# A nanobody against a 3-hydroxylacyl-ACP dehydratase

The starting design is a 123-residue nanobody that sits, mainly through its CDR3 loop, on a 3-hydroxylacyl-ACP dehydratase from Pseudomonadota. All structures here are computed, and every effect on binding is a prediction drawn from them, not a measurement.

Target sequence: MSATIDHARIAALIPHAGTMCLLDSVLHWDGTGIRCSARNHHDPANPLRGPQGLGMLAGIEYCAQAMAVHGALLAEAVGERLAPGYLAAVRGVRLQGERLDTVPGPLLAEARRLMGQGGLLMYEVTLYDGDERLLLEGRITVAERGGETA

Starting nanobody: QVQLQESGGGLVQAGGSLRVSCAASGRTVSTLNMAWFRQAPGKEREFLAAMGYDGSILYGDSVRGRFTISRDYAKNSVDLQLDGLRPEDTAVYYCAANAMLRIVVLPELYGYWGQGTQVTVSS

The two are predicted to dock like this:
């Protein structure tokens, strides 16, 4: 399944509103992966900005939201919603540069599912600039809460 | 821009309790994931607890059952109740925040930090 999905649809899939929903479209997705675009890394109102601007490591959240959209799309196909969870691990991180807010053009966030079992989902993630130059790569593990009350 | 200010630290006897508070300014706590970490001398920062923007809660294994996180919208704060304190709980307690979708246990992914508050537990 490979369809362009706009920002309004993304905002309905993940429970993040306004400026907190970072992705502006899904360019492609299937059963194993997703590619999304974003254009708000220059925006002073970007909620991930710290005292020294928007660091390259903020790219982890762009990729994590791409993972969440992918999970929500897969869940929707079986009549379910995105399961709650937390980022349990980020490994193998390599960054190309220090600041994300100085990168020209749009961002491209990719997430590809490596495995999913027992409430743990591992994705290989990459972030590119508009010329498809690598900015960030790594592996992110989400631990799903399975709807259990804590 | 978000600013975080911790308070409530101090000296307490083993077995005692303290409440540490983290007041946020610049944004409402309903738009932030807020977490407590601690750092003892010579150790790495340890995740203690987090309150997601949506009210979800996660505790670190070492403090589950002893520490309780809560959120006060009127004060725009996130508090951590520290019960059953032991000398090994002695540390600087830090509040942190980010705007990520999910709660994060990794200190490197928090963009805003308070200055910390000292908790000292005497034997």
């Amino acid at each position: 399944m490979s369809a362009t999905i706009d920002h309004a649809r993304i905002a309905a899939l993940i429970p993040h509103a306004g400026t907190m929903c970072l992705l502006d479209s899904v360019l492609h997705w299937d059963g194993t992966g997703i590619r999304c675009s974003a254009r708000n890394h220059h925006d002073p109102a970007n909620p991930l900005r710290g005292p020294q601007g928007l660091g390259m490591l903020a790219g982890i959240e762009y990729c994590a939201q791409a993972m969440a959209v992918h999970g929500a799309l897969l869940a929707e196909a079986v009549g379910e919603r995105l399961a709650p969870g937390y980022l349990a691990a980020v490994r193998g991180v390599r960054l190309q540069g220090e600041r994300l807010d100085t990168v020209p053009g749009p961002l491209l966030a990719e997430a590809r599912r490596l495995m999913g079992q027992g409430g743990l989902l591992m994705y290989e993630v990459t972030l590119y600039d508009g010329d498809e130059r690598l900015l960030l790569e790594g592996r992110i593990t989400v631990a799903e809460r399975g709807g259990e009350t804590a | 821009q978000v600013q975080l200010q911790e308070s409530g630290g101090g000296l307490v006897q083993a077995g005692g309790s303290l409440r540490v508070s983290c007041a946020a300014s610049g944004r409402t706590v309903s738009t932030l994931n807020m977490a407590w970490f601690r750092q003892a001398p010579g150790k790495e920062r340890e995740f203690l607890a987090a309150m997601g923007y949506d009210g979800s809660i996660l505790y670190g294994d070492s403090v589950r059952g002893r520490f309780t996180i809560s959120r006060d919208y009127a004060k725009n704060s996130v508090d951590l109740q520290l019960d059953g304190l032991r000398p090994e709980d002695t540390a600087v307690y830090y509040c942190a925040a980010n705007a990520m979708l999910r709660i994060v246990v990794l200190p490197e992914l928090y963009g805003y930090w308070g200055q910390g508050t000292q908790v000292t537990v005497s034997s």

Numbering is sequential along each chain, not by an antibody scheme. In CDR3, Leu101 lies against target Pro15, His16 and Gln65, while Arg102 to Leu106 follow the target strand from Gly85 to Val90. Ile103 pairs its backbone with target Leu87. From CDR2, Tyr53 meets target His16 and Ile57 hydrogen-bonds to target Arg145. Arg27 of CDR1 reaches target Pro47.

Each candidate carries mutations in the nanobody and is compared with the parent sequence, the best design up to that point.

## CDR3 and its neighbouring loops

Is the binder weaker or stronger with Leu101His/Arg102Ile/Val105Phe? Much weaker, by prediction. In the parent, these CDR3 residues touch the target around His16, Ala68 and Tyr86, respectively. The candidate has no reliable modelled placement, so its contacts cannot show which mutation is responsible.

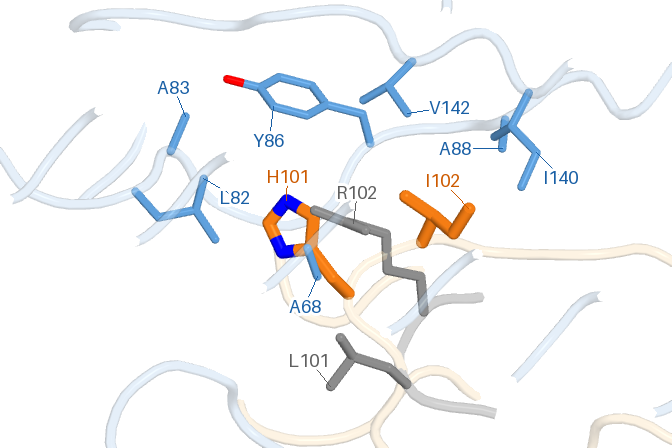
Arg102Ile and Leu101His near target Ala68, Tyr86 and Val142, with old side chains gray, new ones orange and target residues blue. Throughout, dashed lines are the polar contacts of just the one model drawn; the description keeps to bonds found in a majority of the models.

What is the verdict on Thr31Asp/Arg102Tyr: tighter, looser or the same? Predicted binding is about the same, and the parent stays. Position 31 in CDR1 only grazes target Met20 either way. Tyr102 keeps arginine's contacts with target Gly85, Tyr86 and Val142, trading Ala68 and Leu87 for Ala64. A large side chain may serve here without a positive charge.

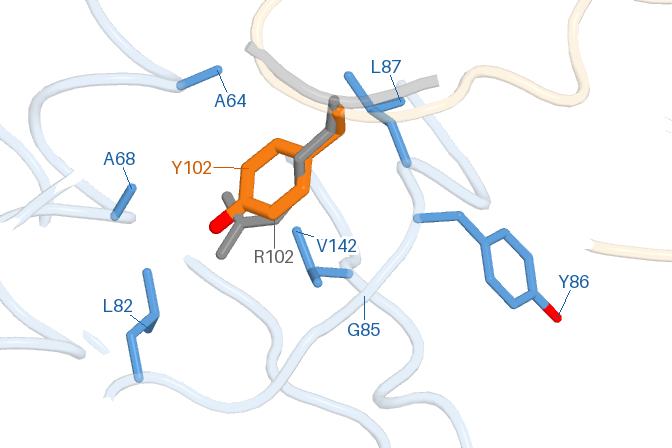
Arg102Tyr among target Ala64, Gly85, Tyr86 and Val142.

How does Thr31Glu/Ser56Asp affect complex formation? It is predicted to be strongly favoured, and this candidate becomes the parent sequence. Ser56 in CDR2 had no lasting contact, whereas Asp56 forms a salt bridge with target Arg145. Glu31 has no stable partner. The new charge pair is the likelier cause, though neither mutation is tested alone.

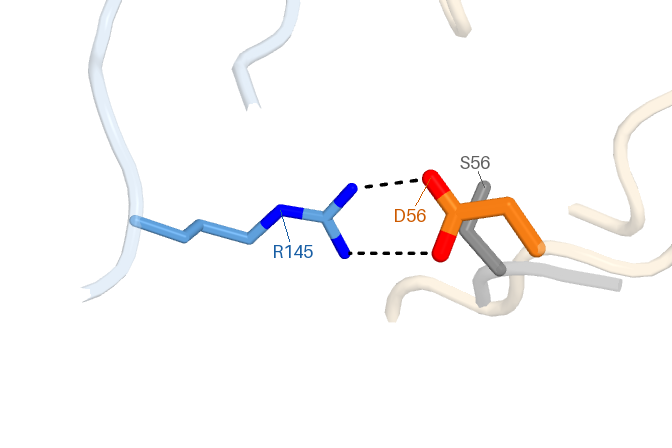
Ser56Asp beside target Arg145.

## Along CDR3

What does Leu101Met do to affinity for the target? It leaves predicted affinity essentially unchanged and is not kept. Methionine retains the contact with target Gln65 and the backbone hydrogen bond to Glu61, and touches Ile14 and Ala68 in place of Ala17. A flexible chain of similar size apparently fits as well as leucine.

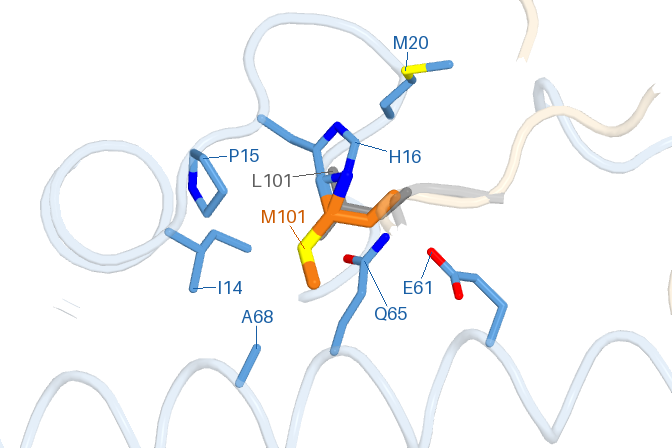
Leu101Met among target Ile14, His16, Glu61, Gln65 and Ala68.

Does Leu106Ile make a weaker or stronger binder? A stronger one in the model, so it is carried forward. Isoleucine keeps leucine's contacts with target Ala88, Ala89 and Val90 and adds Leu87, while binder Leu109 picks up target Ile60. The two side chains are isomers, so branching nearer the backbone probably gives a better fit against this nonpolar strand.

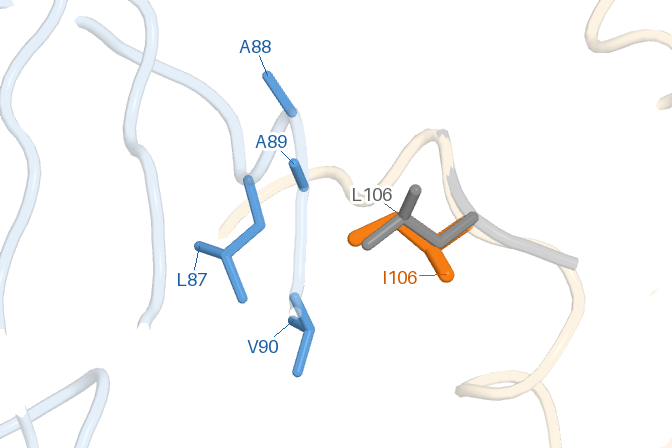
Leu106Ile against target Leu87, Ala88, Ala89 and Val90.

Is binding tighter, looser or the same with Ile57Met/Ala99Glu/Ile106Phe? Far looser, as computed. Met57 and Phe106 preserve the old contacts, and Glu99 adds target Met20 to Pro47. Elsewhere, binder Arg27 and Tyr53 lose their hydrogen bonds to target Pro47 and His16. A larger, charged residue at 99 may disturb these neighbours, but the other mutations cannot be cleared.

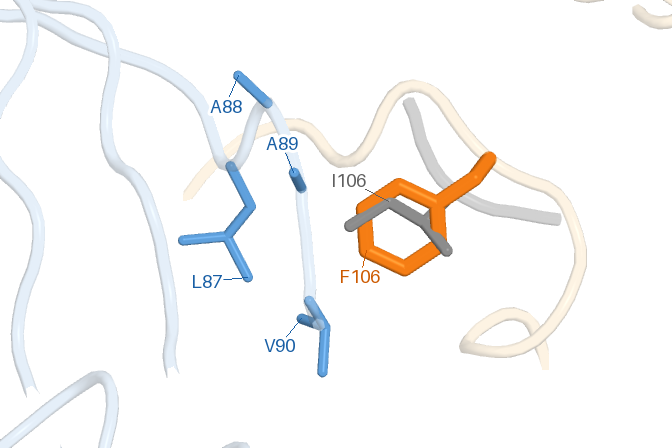
Ile106Phe against the target strand from Leu87 to Val90.

What happens to complex formation with Leu101Val/Ile103Val? It is predicted to be disfavoured. Val101 gives up target Ile14 and Gln65 and rests against His16, Ala17, Met20 and Glu61. Val103 still touches target Tyr86 and pairs with Leu87. Each side chain is a carbon smaller, so poorer filling at either site could explain the loss.

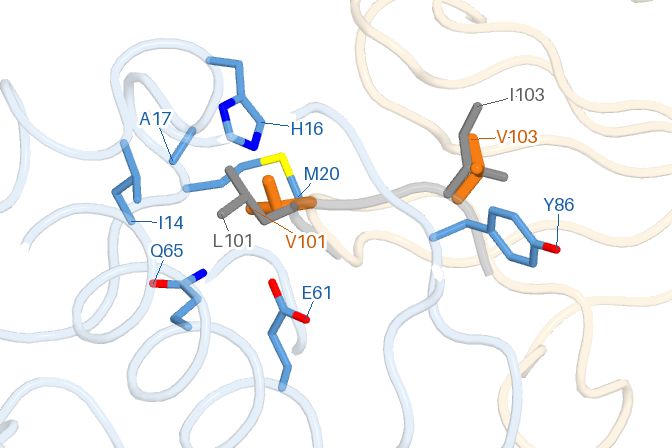
Leu101Val and Ile103Val with target Ile14, His16, Glu61, Gln65 and Tyr86.

How does affinity respond to Met100Phe/Ile106Gly? Predicted affinity falls sharply. Met100 lay against target Glu61, and Ile106 covered target Leu87 to Val90. The candidate cannot be placed with confidence. A rigid ring may crowd the first site, and glycine leaves no side chain for the second, but both explanations are conjecture.

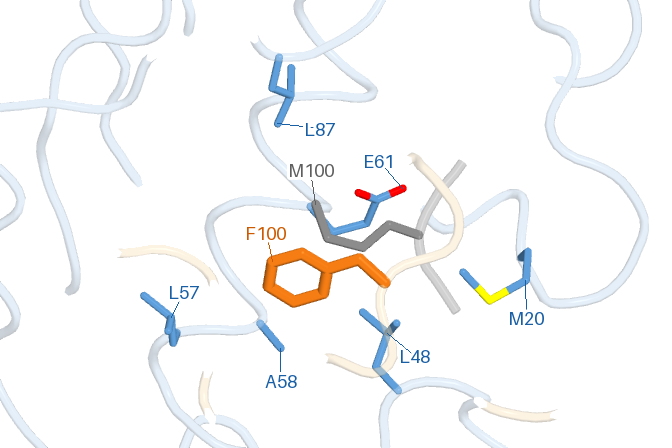
Met100Phe near target Met20, Leu57, Glu61 and Leu87.

Weaker or stronger: the binder with Leu101Val/Ile103Lys? It is predicted to be much weaker. Val101 again loses target Ile14. Lys103 preserves the backbone pairing with target Leu87, but leaves Tyr86 and brings a positive charge close to Arg145. This candidate differs from Leu101Val/Ile103Val only at 103, so its larger setback points to lysine, plausibly through repulsion and lost packing.

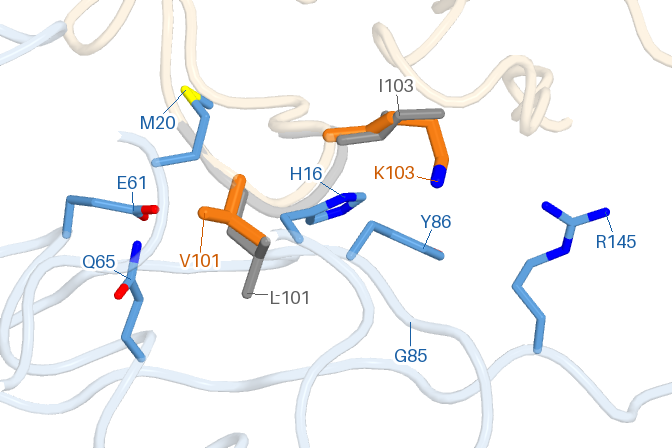
Leu101Val and Lys103 from Ile103Lys, with target His16, Glu61, Tyr86 and Arg145.

## Around target His16 and Val90

Does Tyr53Phe tighten binding, loosen it or leave it the same? Modelled binding is about the same, and tyrosine stays. Removing the hydroxyl removes a hydrogen bond to the backbone of target His16, but the ring still lies against His16 and Met20. That bond therefore seems dispensable.

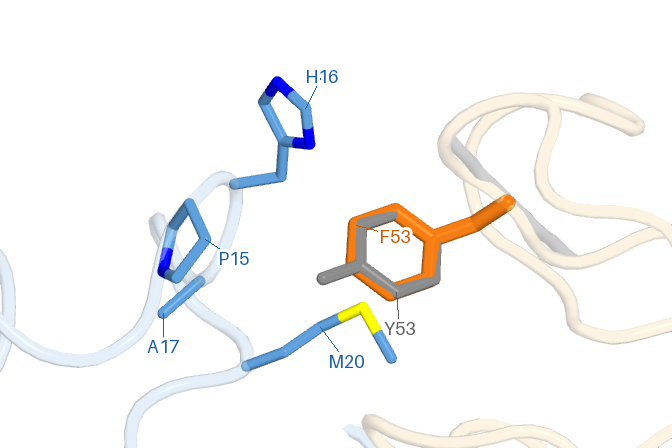
Tyr53Phe beside target Pro15, His16, Ala17 and Met20.

What outcome does Ala99Trp/Leu101Ile have for complex formation? The prediction is unfavourable. Trp99 extends beyond target Pro47 to Met20 and Leu48 and makes new hydrogen bonds, while Ile101 also broadens its contacts. However, binder Arg27 and Tyr53 lose their hydrogen bonds, and Tyr53 leaves target Met20, just as in the Glu99 candidate. Bulk at 99 may gain contacts at its neighbours' expense, although Ile101 could share the blame.

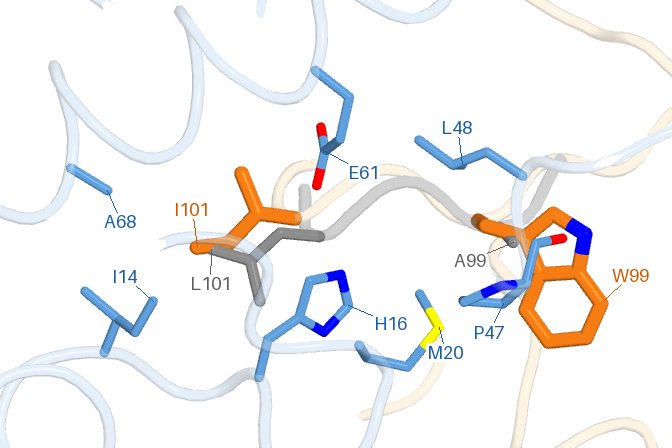
Leu101Ile and Ala99Trp among target Ile14, His16, Met20, Pro47 and Leu48.

What does Tyr53Trp/Glu108Tyr/Leu109Met do to affinity? It raises predicted affinity, making this the new parent sequence. Trp53 gives up tyrosine's hydrogen bond but spans target Pro15, His16, Ala17 and Met20. Glu108 only brushed target Leu57, whereas Tyr108 lies against Val90 and hydrogen-bonds to its backbone. Met109 adds target Val90 to Leu57 and Ile60. Wider coverage of largely nonpolar surface probably helps, but the credit cannot be divided.

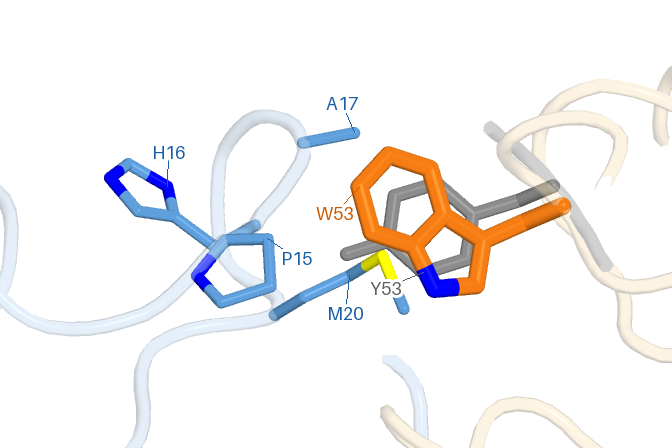
Tyr53Trp against target Pro15, His16, Ala17 and Met20.

Is the binder stronger or weaker with Leu101Phe/Arg102Ala? Far weaker, in the prediction. Phe101 keeps target Ile14 and His16 and exchanges Gln65 for Ala68. Arg102 reached target Ala68 and Leu87, but alanine only skims Gly85 to Leu87. A vacated space at 102, an awkward ring at 101 or both may be responsible, and a new salt bridge from binder Arg64 to target Glu148 does not compensate.

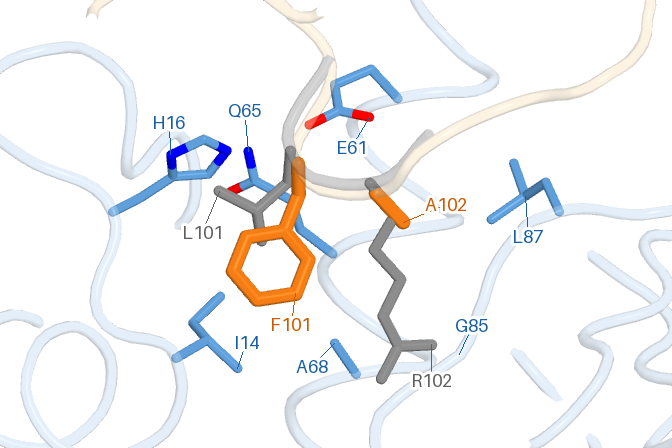
Leu101Phe and Arg102Ala among target Ile14, His16, Ala68 and Leu87.

Tighter, looser or the same with Tyr108Arg? Much the same by prediction, so tyrosine remains. Arginine drops both the packing and the hydrogen bond at target Val90, and lies against Leu57 and Val93 instead. Its long chain may supply comparable packing, which suggests that tyrosine's particular contacts are replaceable.

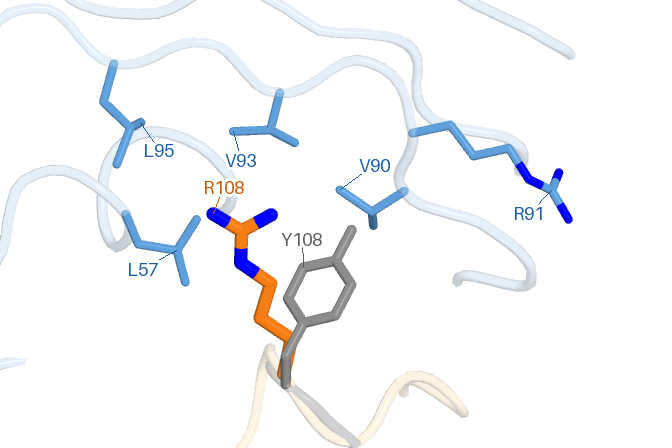
Tyr108Arg near target Leu57, Val90 and Val93.

## The target strand, Arg145 and the Gln65 site

How does complex formation fare with Arg102Gly/Val105Asp/Tyr108Phe? It is predicted to be heavily disfavoured, and no dependable bound arrangement emerges. Glycine removes the side chain that reached target Ala68 and Leu87. Aspartate puts a charge where valine touched target Tyr86 and Ala88, and phenylalanine lacks the hydroxyl that bonded to target Val90. The first two seem likelier causes, since that bond was already lost without penalty in Tyr108Arg.

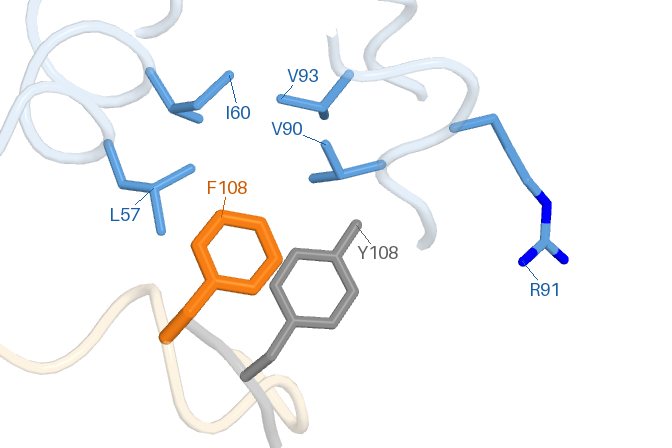
Tyr108Phe near target Leu57, Ile60, Val90 and Val93.

What is the effect of Asp56Tyr/Ile57Asp/Arg102Asn on affinity? Computed affinity drops steeply. Tyr56 touches target Arg145 but cannot form the salt bridge. Asp57 loses the backbone hydrogen bond to that arginine, and binder Leu58 also leaves it. The short Asn102 only grazes target Gly85 to Leu87. Two separate patches lose contact together, so neither can take all the blame.

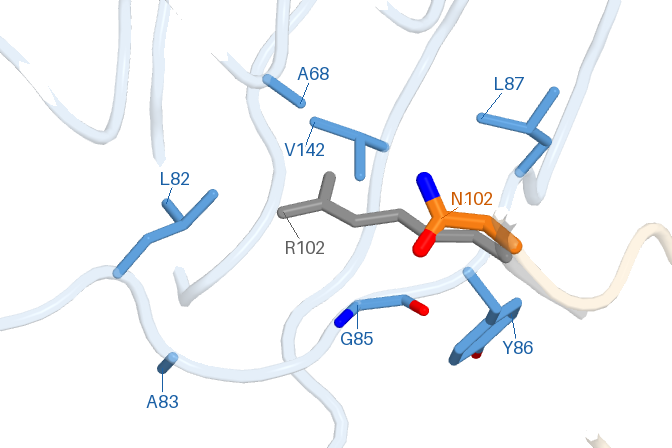
Arg102Asn near target Ala68, Gly85, Tyr86 and Leu87.

Does Leu101Gln weaken or strengthen the binder? Neither, according to the model, and the parent stays. Glutamine gives up packing with target Ile14, His16 and Gln65, but touches Met20 and hydrogen-bonds to the backbone of Pro15. The backbone bond to target Glu61 persists. A polar side chain seems acceptable here when it finds a partner.

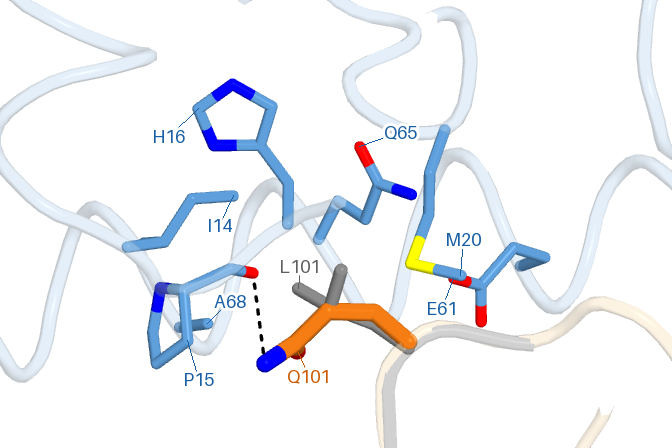
Leu101Gln among target Pro15, His16, Met20 and Glu61.

## The resulting interface

The best design overall carries Thr31Glu/Tyr53Trp/Ser56Asp/Leu106Ile/Glu108Tyr/Leu109Met. It is predicted to bind far better than the starting design, and its interface is modelled with confidence.

Final nanobody: QVQLQESGGGLVQAGGSLRVSCAASGRTVSELNMAWFRQAPGKEREFLAAMGWDGDILYGDSVRGRFTISRDYAKNSVDLQLDGLRPEDTAVYYCAANAMLRIVVIPYMYGYWGQGTQVTVSS

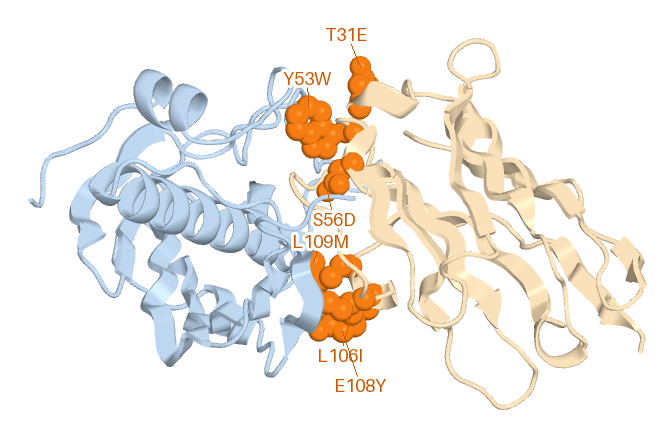
The whole final complex, with the target pale blue, the binder pale orange and side chains that differ from the start as orange spheres.

The predictions favour a CDR3 that pairs its backbone with target Leu87 and lays nonpolar side chains along that strand: isoleucine at 103, valine at 105 and isoleucine at 106, the only individually demonstrated gain in the models. Tyr108 and Met109 extend the coverage around target Val90, and arginine also serves at 108.

In CDR2, they favour an acidic residue at 56 facing target Arg145 and an aromatic ring at 53 over target His16 and Met20. Binder position 101 accepts leucine, methionine or glutamine, all of moderate length and unbranched next to the backbone. Position 102 appears to need a large side chain, arginine or tyrosine.

The clearest thing to avoid is lysine at 103, close to target Arg145. The predictions also lean against bulk at 99, rings or branching next to the backbone at 101, smaller residues at 102, and glycine or phenylalanine at 106, though these appear only alongside other mutations.